# Side-chain replacements in a nanobody against a Campylobacter HMA domain

The surface covered by this nanobody lay mostly along two helical stretches of an HMA domain-containing protein from Campylobacter and extended onto the adjoining loops. It mixed polar, acidic and hydrophobic side chains.

Target sequence: MTKFKVANIHCENCANTIKNALGDEYGEIKVDMSAEPKIVSVNLDGKDEAKFKEELDDLGFSVIEKI

Starting nanobody (VHH): QLQLVETGGGLVKPGGSLRLSCVVSGFFNYIAYLAWVRQAPGKELEWVSSIRVDRGNTYYEDSVKGRFTISTDNAKNTLYLQMSSLKPEDTAVYYCARELRVRGRAIYDHWGQGTQVTVSS

Predicted starting complex, target first:
Amino acid sequence: MTKFKVANIHCENCANTIKNALGDEYGEIKVDMSAEPKIVSVNLDGKDEAKFKEELDDLGFSVIEKI
Amino acid sequence: QLQLVETGGGLVKPGGSLRLSCVVSGFFNYIAYLAWVRQAPGKELEWVSSIRVDRGNTYYEDSVKGRFTISTDNAKNTLYLQMSSLKPEDTAVYYCARELRVRGRAIYDHWGQGTQVTVSS
């Protein structure tokens, strides 16, 4: 799975927003709420990574870095 | 929990001005877009204006450009709609809503209760 440190995730509602908004395109998205910054994990096999990051940013959750 | 509460509606004469407020409790600093959406009697919901809170970009429906101004006060967790040169056709219930932008579509997943704006002689 591809992992990103992601800004602006503060509670389960933020994590659920990501999963519900993007899950139909990208499949299962995991959010590690115990990390700081929070970590988003997703399987991007065959998918556009830059597009995924742009869509996160449009939801208000900018990628800080790829791990 | 994200909650949105509108105030500031009322009765105003044509040509008048009114400022709507929307107090956001919960995750104001984590919201990318907030919007004003209105519904006139017997009509469908109509998007009015949006703001990208973290970047300040503003967007307006053509019929309100130059008359309405959307803004935020982040210290007060408040969204505003300054309405000027009001017309009878602006009469509606005005809602603030959290806007999500997903693959070029706007989705509104949290709504306030609405505030009535009536523009009448």

All structures were modeled, and the effects on binding were estimated from them without any experimental test. Residues are numbered sequentially along each chain, not by an antibody scheme. Each candidate was built from and compared with the template, meaning the best design up to that point.

1. F28→D + N29→G + N57→T + I107→T was predicted to strengthen binding, and this candidate became the template. The starting nanobody had no reliable placement on the target. Now, in CDR1, binder D28 grazed target C11 and N13, and binder G29 grazed target C11 and C14. Binder T57 and T107 made no lasting contact. Aspartate may have suited this polar edge better than phenylalanine, but no replacement could be credited alone.

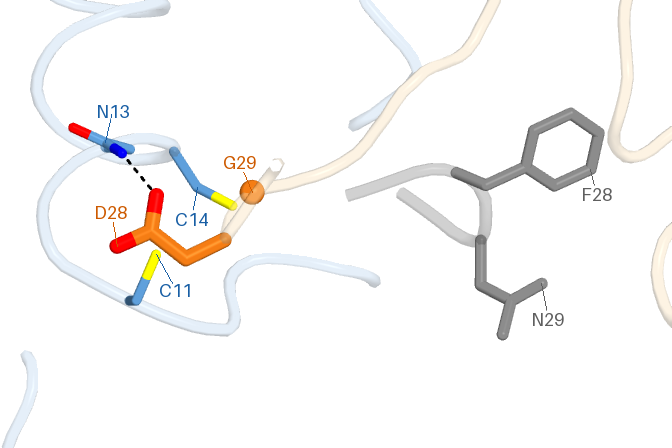
N29→G + F28→D near target C11, N13 and C14, with the old binder overlaid on the new pose, old side chains gray, new ones orange and target residues blue. Throughout, dashed lines are the polar contacts of just the one model drawn; the text counts only contacts that most of the models share.

2. R55→S + V102→K was predicted to weaken binding greatly. In the template, R55 of CDR2 formed a salt bridge with target D57, and V102 of CDR3 rested against target A21. The candidate could not be placed with confidence, so any explanation was an inference: serine lacked the charge for the bridge, while lysine brought charge to a small nonpolar contact.

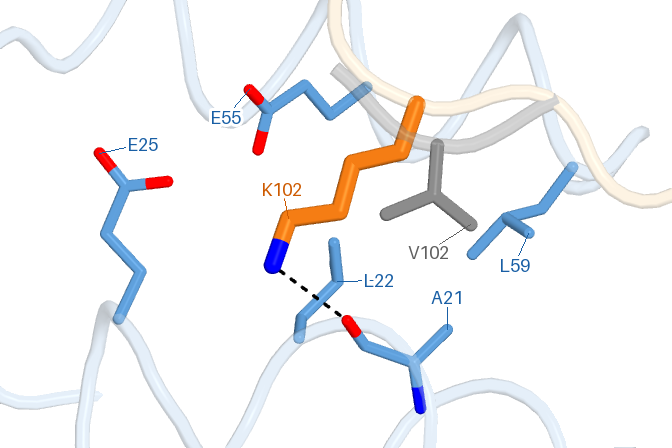
V102→K beside target A21, L22, E25, E55 and L59.

3. Y30→K was predicted to be deleterious. The template's Y30, in CDR1, lay against target N8, G60 and F61, whereas the candidate had no well-defined binding position. A flexible, charged lysine was probably a poor substitute for a broad, flat ring against these loops.

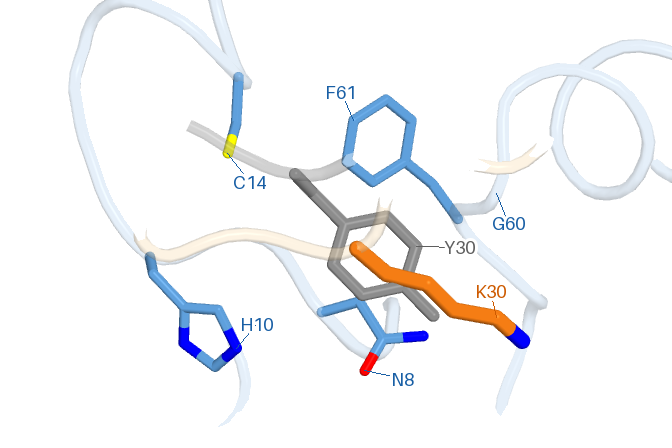
Y30→K among target N8, H10, C14, G60 and F61.

4. With D28→F + G29→D + V53→I + Y108→F, binding was predicted to diminish. Binder D28 and G29 had skimmed the target around C11, while binder V53 and Y108 had no persistent partners. The new arrangement was uncertain, and such light contacts did little to explain the loss.

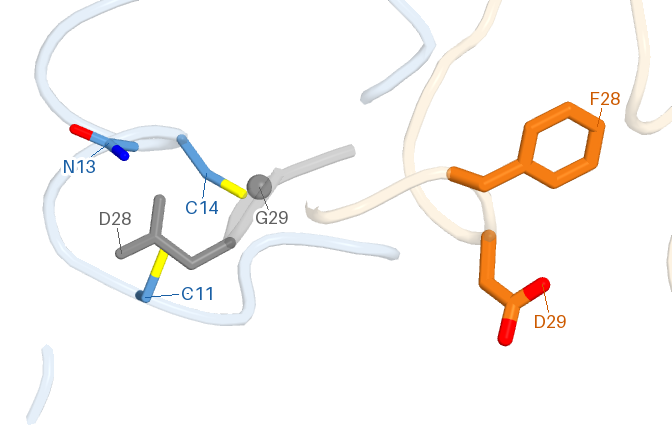
G29→D + D28→F near target C11, N13 and C14, with the candidate overlaid on the template's pose.

5. Y33→S + V102→F was predicted to weaken binding. Binder Y33, in CDR1, had only brushed target D58, and binder V102 had fitted against target A21. No dependable complex emerged. Phenylalanine may have been too bulky for the valine's place, although removing the tyrosine ring could also have mattered.

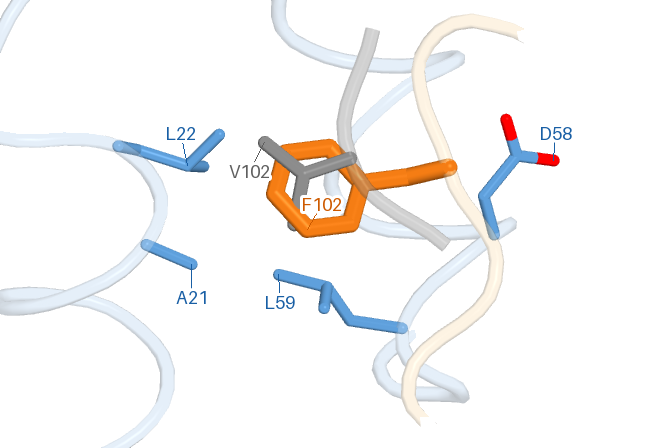
V102→F beside target A21, L22, D58 and L59.

6. Y30→N + R52→Y was predicted to be strongly deleterious. It removed both the binder ring that met target N8, G60 and F61 and the CDR2 arginine that hydrogen-bonded to the backbone of target D57. The candidate's position was unresolved. Asparagine offered less packing surface, and tyrosine presumably could not reproduce arginine's hydrogen-bond geometry.

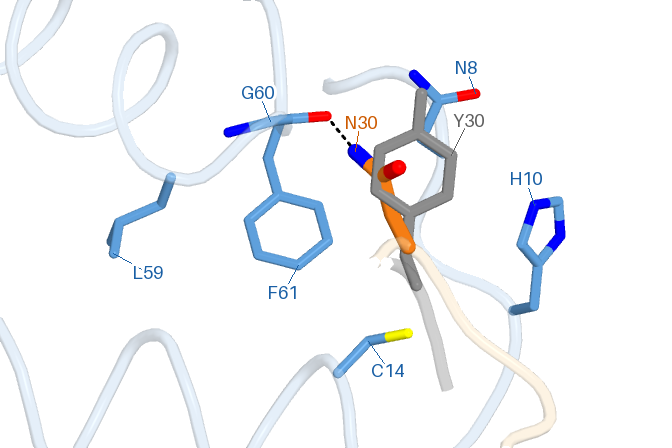
Y30→N among target N8, H10, C14, L59, G60 and F61.

7. D28→F + G29→E was predicted to diminish binding. The template's glancing contacts with target C11, N13 and C14 gave way to an uncertain placement. As in candidate 4, phenylalanine at binder position 28 beside an acidic residue at 29 fared poorly, but neither candidate separated the two effects.

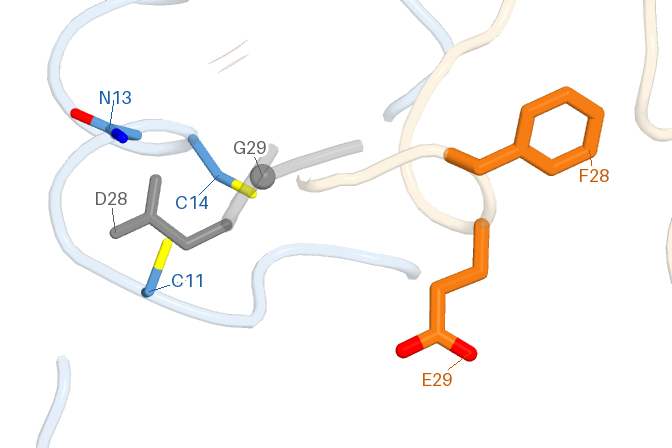
G29→E + D28→F near target C11, N13 and C14, with the candidate superimposed on the template's pose.

8. For D28→E + G29→N + L100→K + R103→I, the prediction was much weaker binding. In CDR3, R103 had formed salt bridges with target D24 and E25, and L100 had lightly met target T17 and L59; the CDR1 pair had made only faint contact. The candidate found no convincing fit. Losing the bridges or putting lysine near target L59 might have contributed, but the simultaneous replacements obscured the cause.

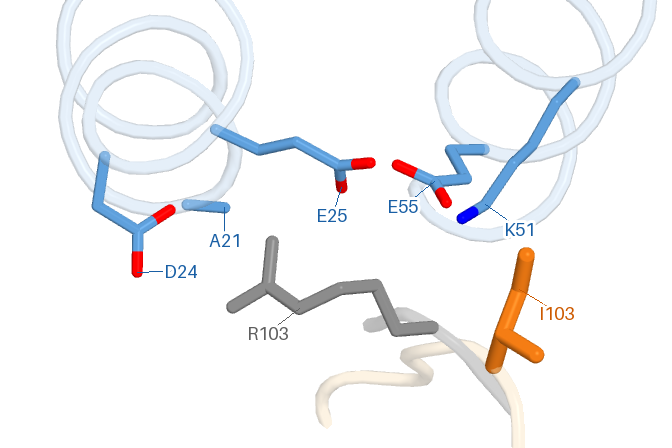
R103→I near target A21, D24, E25, K51 and E55, with the candidate overlaid on the template's pose.

9. Y30→R was predicted to weaken binding. The tyrosine's packing against target N8, G60 and F61 had no reliable counterpart in the candidate. Arginine, despite its planar tip, fell short as lysine had, suggesting that this patch preferred an aromatic ring to a long, positively charged side chain.

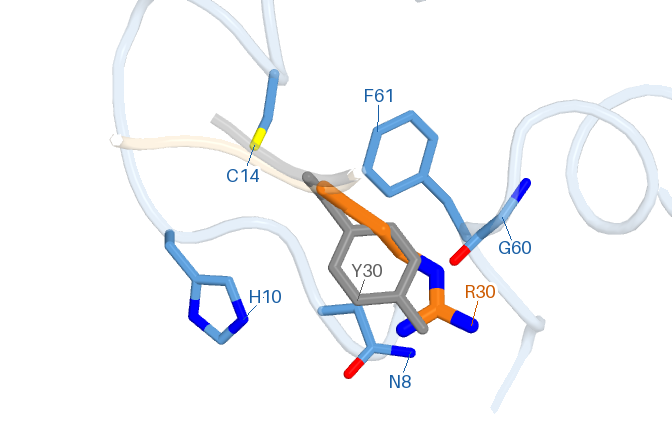
Y30→R among target N8, H10, C14, G60 and F61.

10. R103→G was predicted to be deleterious. Glycine removed the side chain that paired with target D24 and E25, and the binder's orientation became doubtful. The replacement offered nothing in exchange for those salt bridges and may also have loosened CDR3.

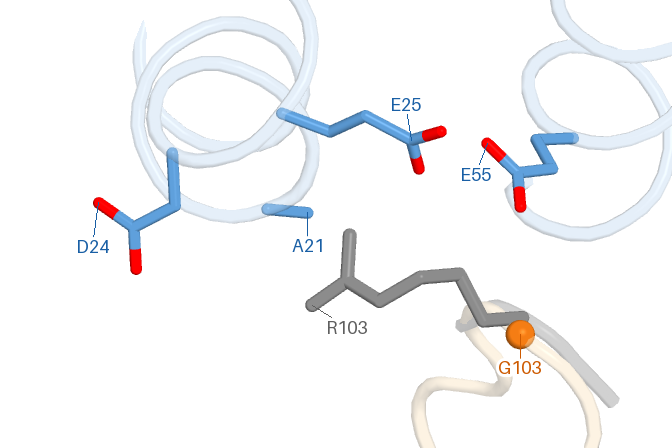
R103→G beside target A21, D24, E25 and E55.

11. R103→F was predicted to boost binding greatly, and the candidate became the template. Where arginine had bridged to target D24 and E25, binder F103 nestled against target L22, E25, Y26 and E55, and its backbone hydrogen-bonded to target E55. Burying a ring among leucine, tyrosine and the nonpolar stems of the glutamates apparently outweighed the lost charge pairs, which are often worth little when exposed to water.

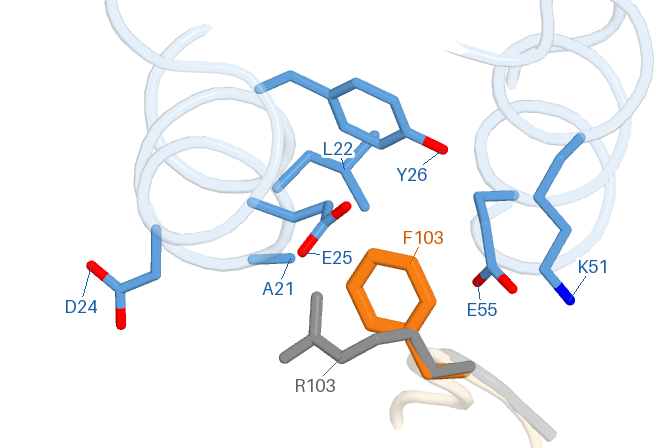
R103→F among target A21, L22, D24, E25, Y26, K51 and E55.

12. D28→S + A32→V + R52→Y + V102→A was predicted to diminish binding sharply. In the new template, the backbone of D28 hydrogen-bonded to target N13, and binder A32 skirted target D58, L59 and G60. Binder R52 still bonded to the backbone of target D57, and binder V102 still met target A21. The candidate had no trustworthy placement. R52→Y had again accompanied a large loss, but crowding at binder position 32 or reduced packing at 102 was also plausible.

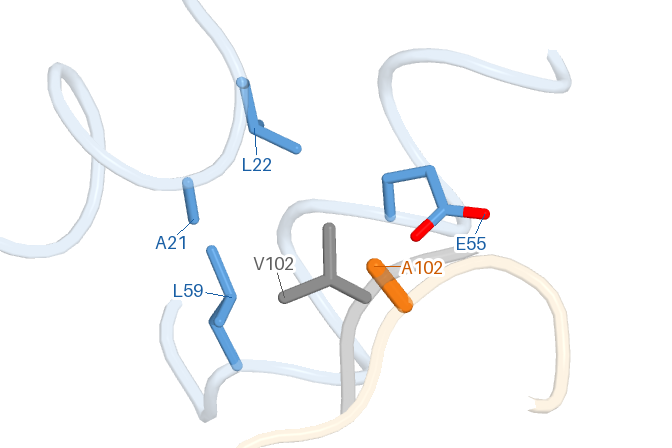
V102→A near target A21, L22, E55 and L59, with the candidate superimposed on the template's pose.

13. R98→L + R101→L was predicted to be highly deleterious. These CDR3 arginines had made only marginal contact, R98 with target T17 and R101 with target E55, D58 and L59, and the candidate's position was unclear. The contacts did not explain so large a loss. The arginines may have supported the loop's shape or complemented the target's nearby negative charge.

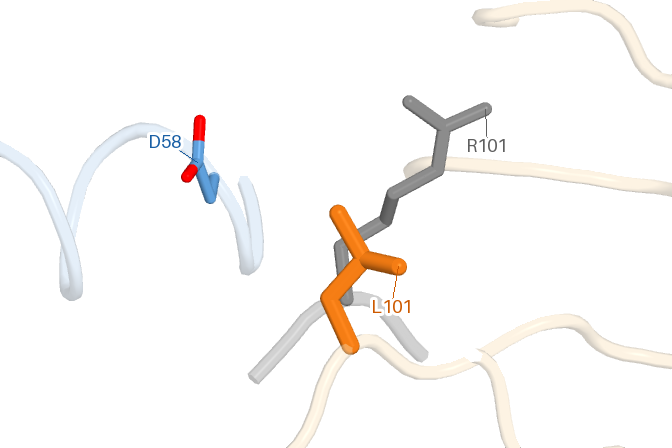
R101→L near target D58, with the candidate overlaid on the template's pose.

14. G29→N + T107→I was predicted to be beneficial, and both replacements, which restored starting residues, entered the template. Binder N29 grazed target N13, C14 and T17, where glycine had grazed target H10, C11, N13 and C14. Binder position 107 still had no regular partner. The gains appeared elsewhere: binder D28 added a side-chain hydrogen bond to target N13, and binder L100 settled against target T17 and L59. Either replacement might have acted indirectly by adjusting the loops.

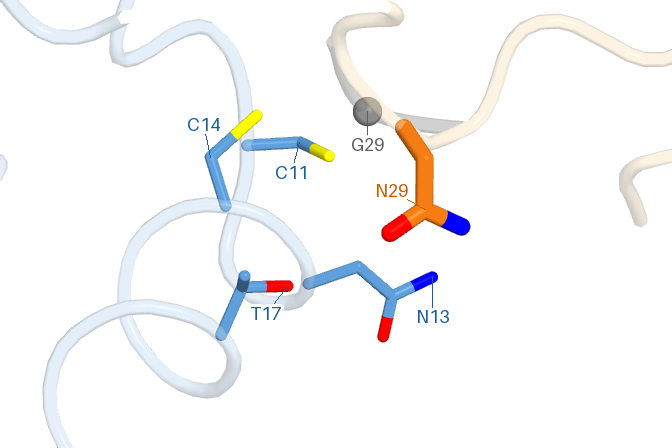
G29→N beside target C11, N13, C14 and T17.

15. N29→P was predicted to weaken binding severely. Binder P29 only brushed target H10, in place of asparagine's light contacts with target N13, C14 and T17. Its neighbor D28 lost both its backbone and side-chain hydrogen bonds to target N13. Proline's restricted backbone probably reshaped CDR1, which would explain how a position with little contact could matter so much.

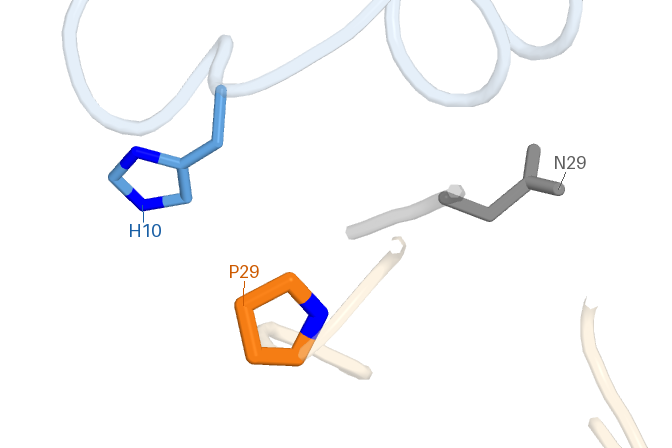
N29→P near target H10, with the old binder overlaid on the new pose.

16. With N29→K + R55→K + R101→F + V102→N, binding was predicted to diminish greatly. Binder R55 had paired with target D57 and binder V102 had packed against target A21, while binder N29 and R101 had touched the target lightly. No credible arrangement emerged. Lysine kept the charge at binder position 55 but altered its geometry, and asparagine made 102 polar, though any of the replacements could have contributed.

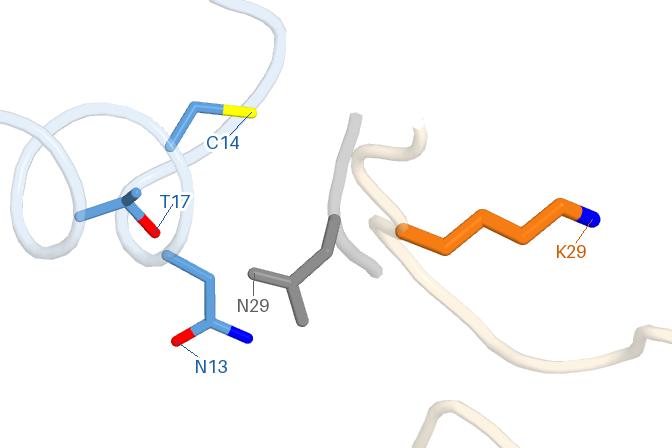
N29→K near target N13, C14 and T17, with the candidate superimposed on the template's pose.

Candidate 14 was the best design overall, differing from the start by F28→D + N57→T + R103→F. It was predicted to bind far better than the starting nanobody, with moderate confidence in the modeled interface.

Final sequence: QLQLVETGGGLVKPGGSLRLSCVVSGFDNYIAYLAWVRQAPGKELEWVSSIRVDRGTTYYEDSVKGRFTISTDNAKNTLYLQMSSLKPEDTAVYYCARELRVFGRAIYDHWGQGTQVTVSS

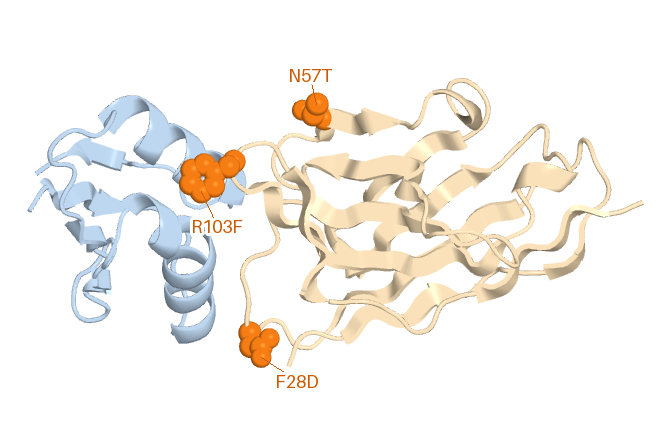
The whole final complex, with the target pale blue, the binder pale orange and side chains that differ from the start as orange spheres.

Against this target, the predictions favored two aromatic anchors on the binder, each supported by single replacements. F103 packed against target L22, E25, Y26 and E55, while Y30 lay on target N8, G60 and F61 and hydrogen-bonded to that asparagine. The favored design also used aliphatic side chains, with binder L100 on target T17 and L59 and binder V102 on target A21. Polar contacts came from binder D28, which hydrogen-bonded to target N13, and binder R52 and R55, which engaged the backbone and charge of target D57. These aliphatic and polar preferences were less certain because those positions were changed only in combinations.

The predictions argued against lysine or arginine at binder position 30, glycine at 103 and proline at 29. More tentatively, they disfavored changing the size or polarity of binder V102 or removing the binder arginines at 52, 55, 98 and 101. At binder position 103, even beside the target's acidic residues, they favored a well-packed ring over a complementary charge.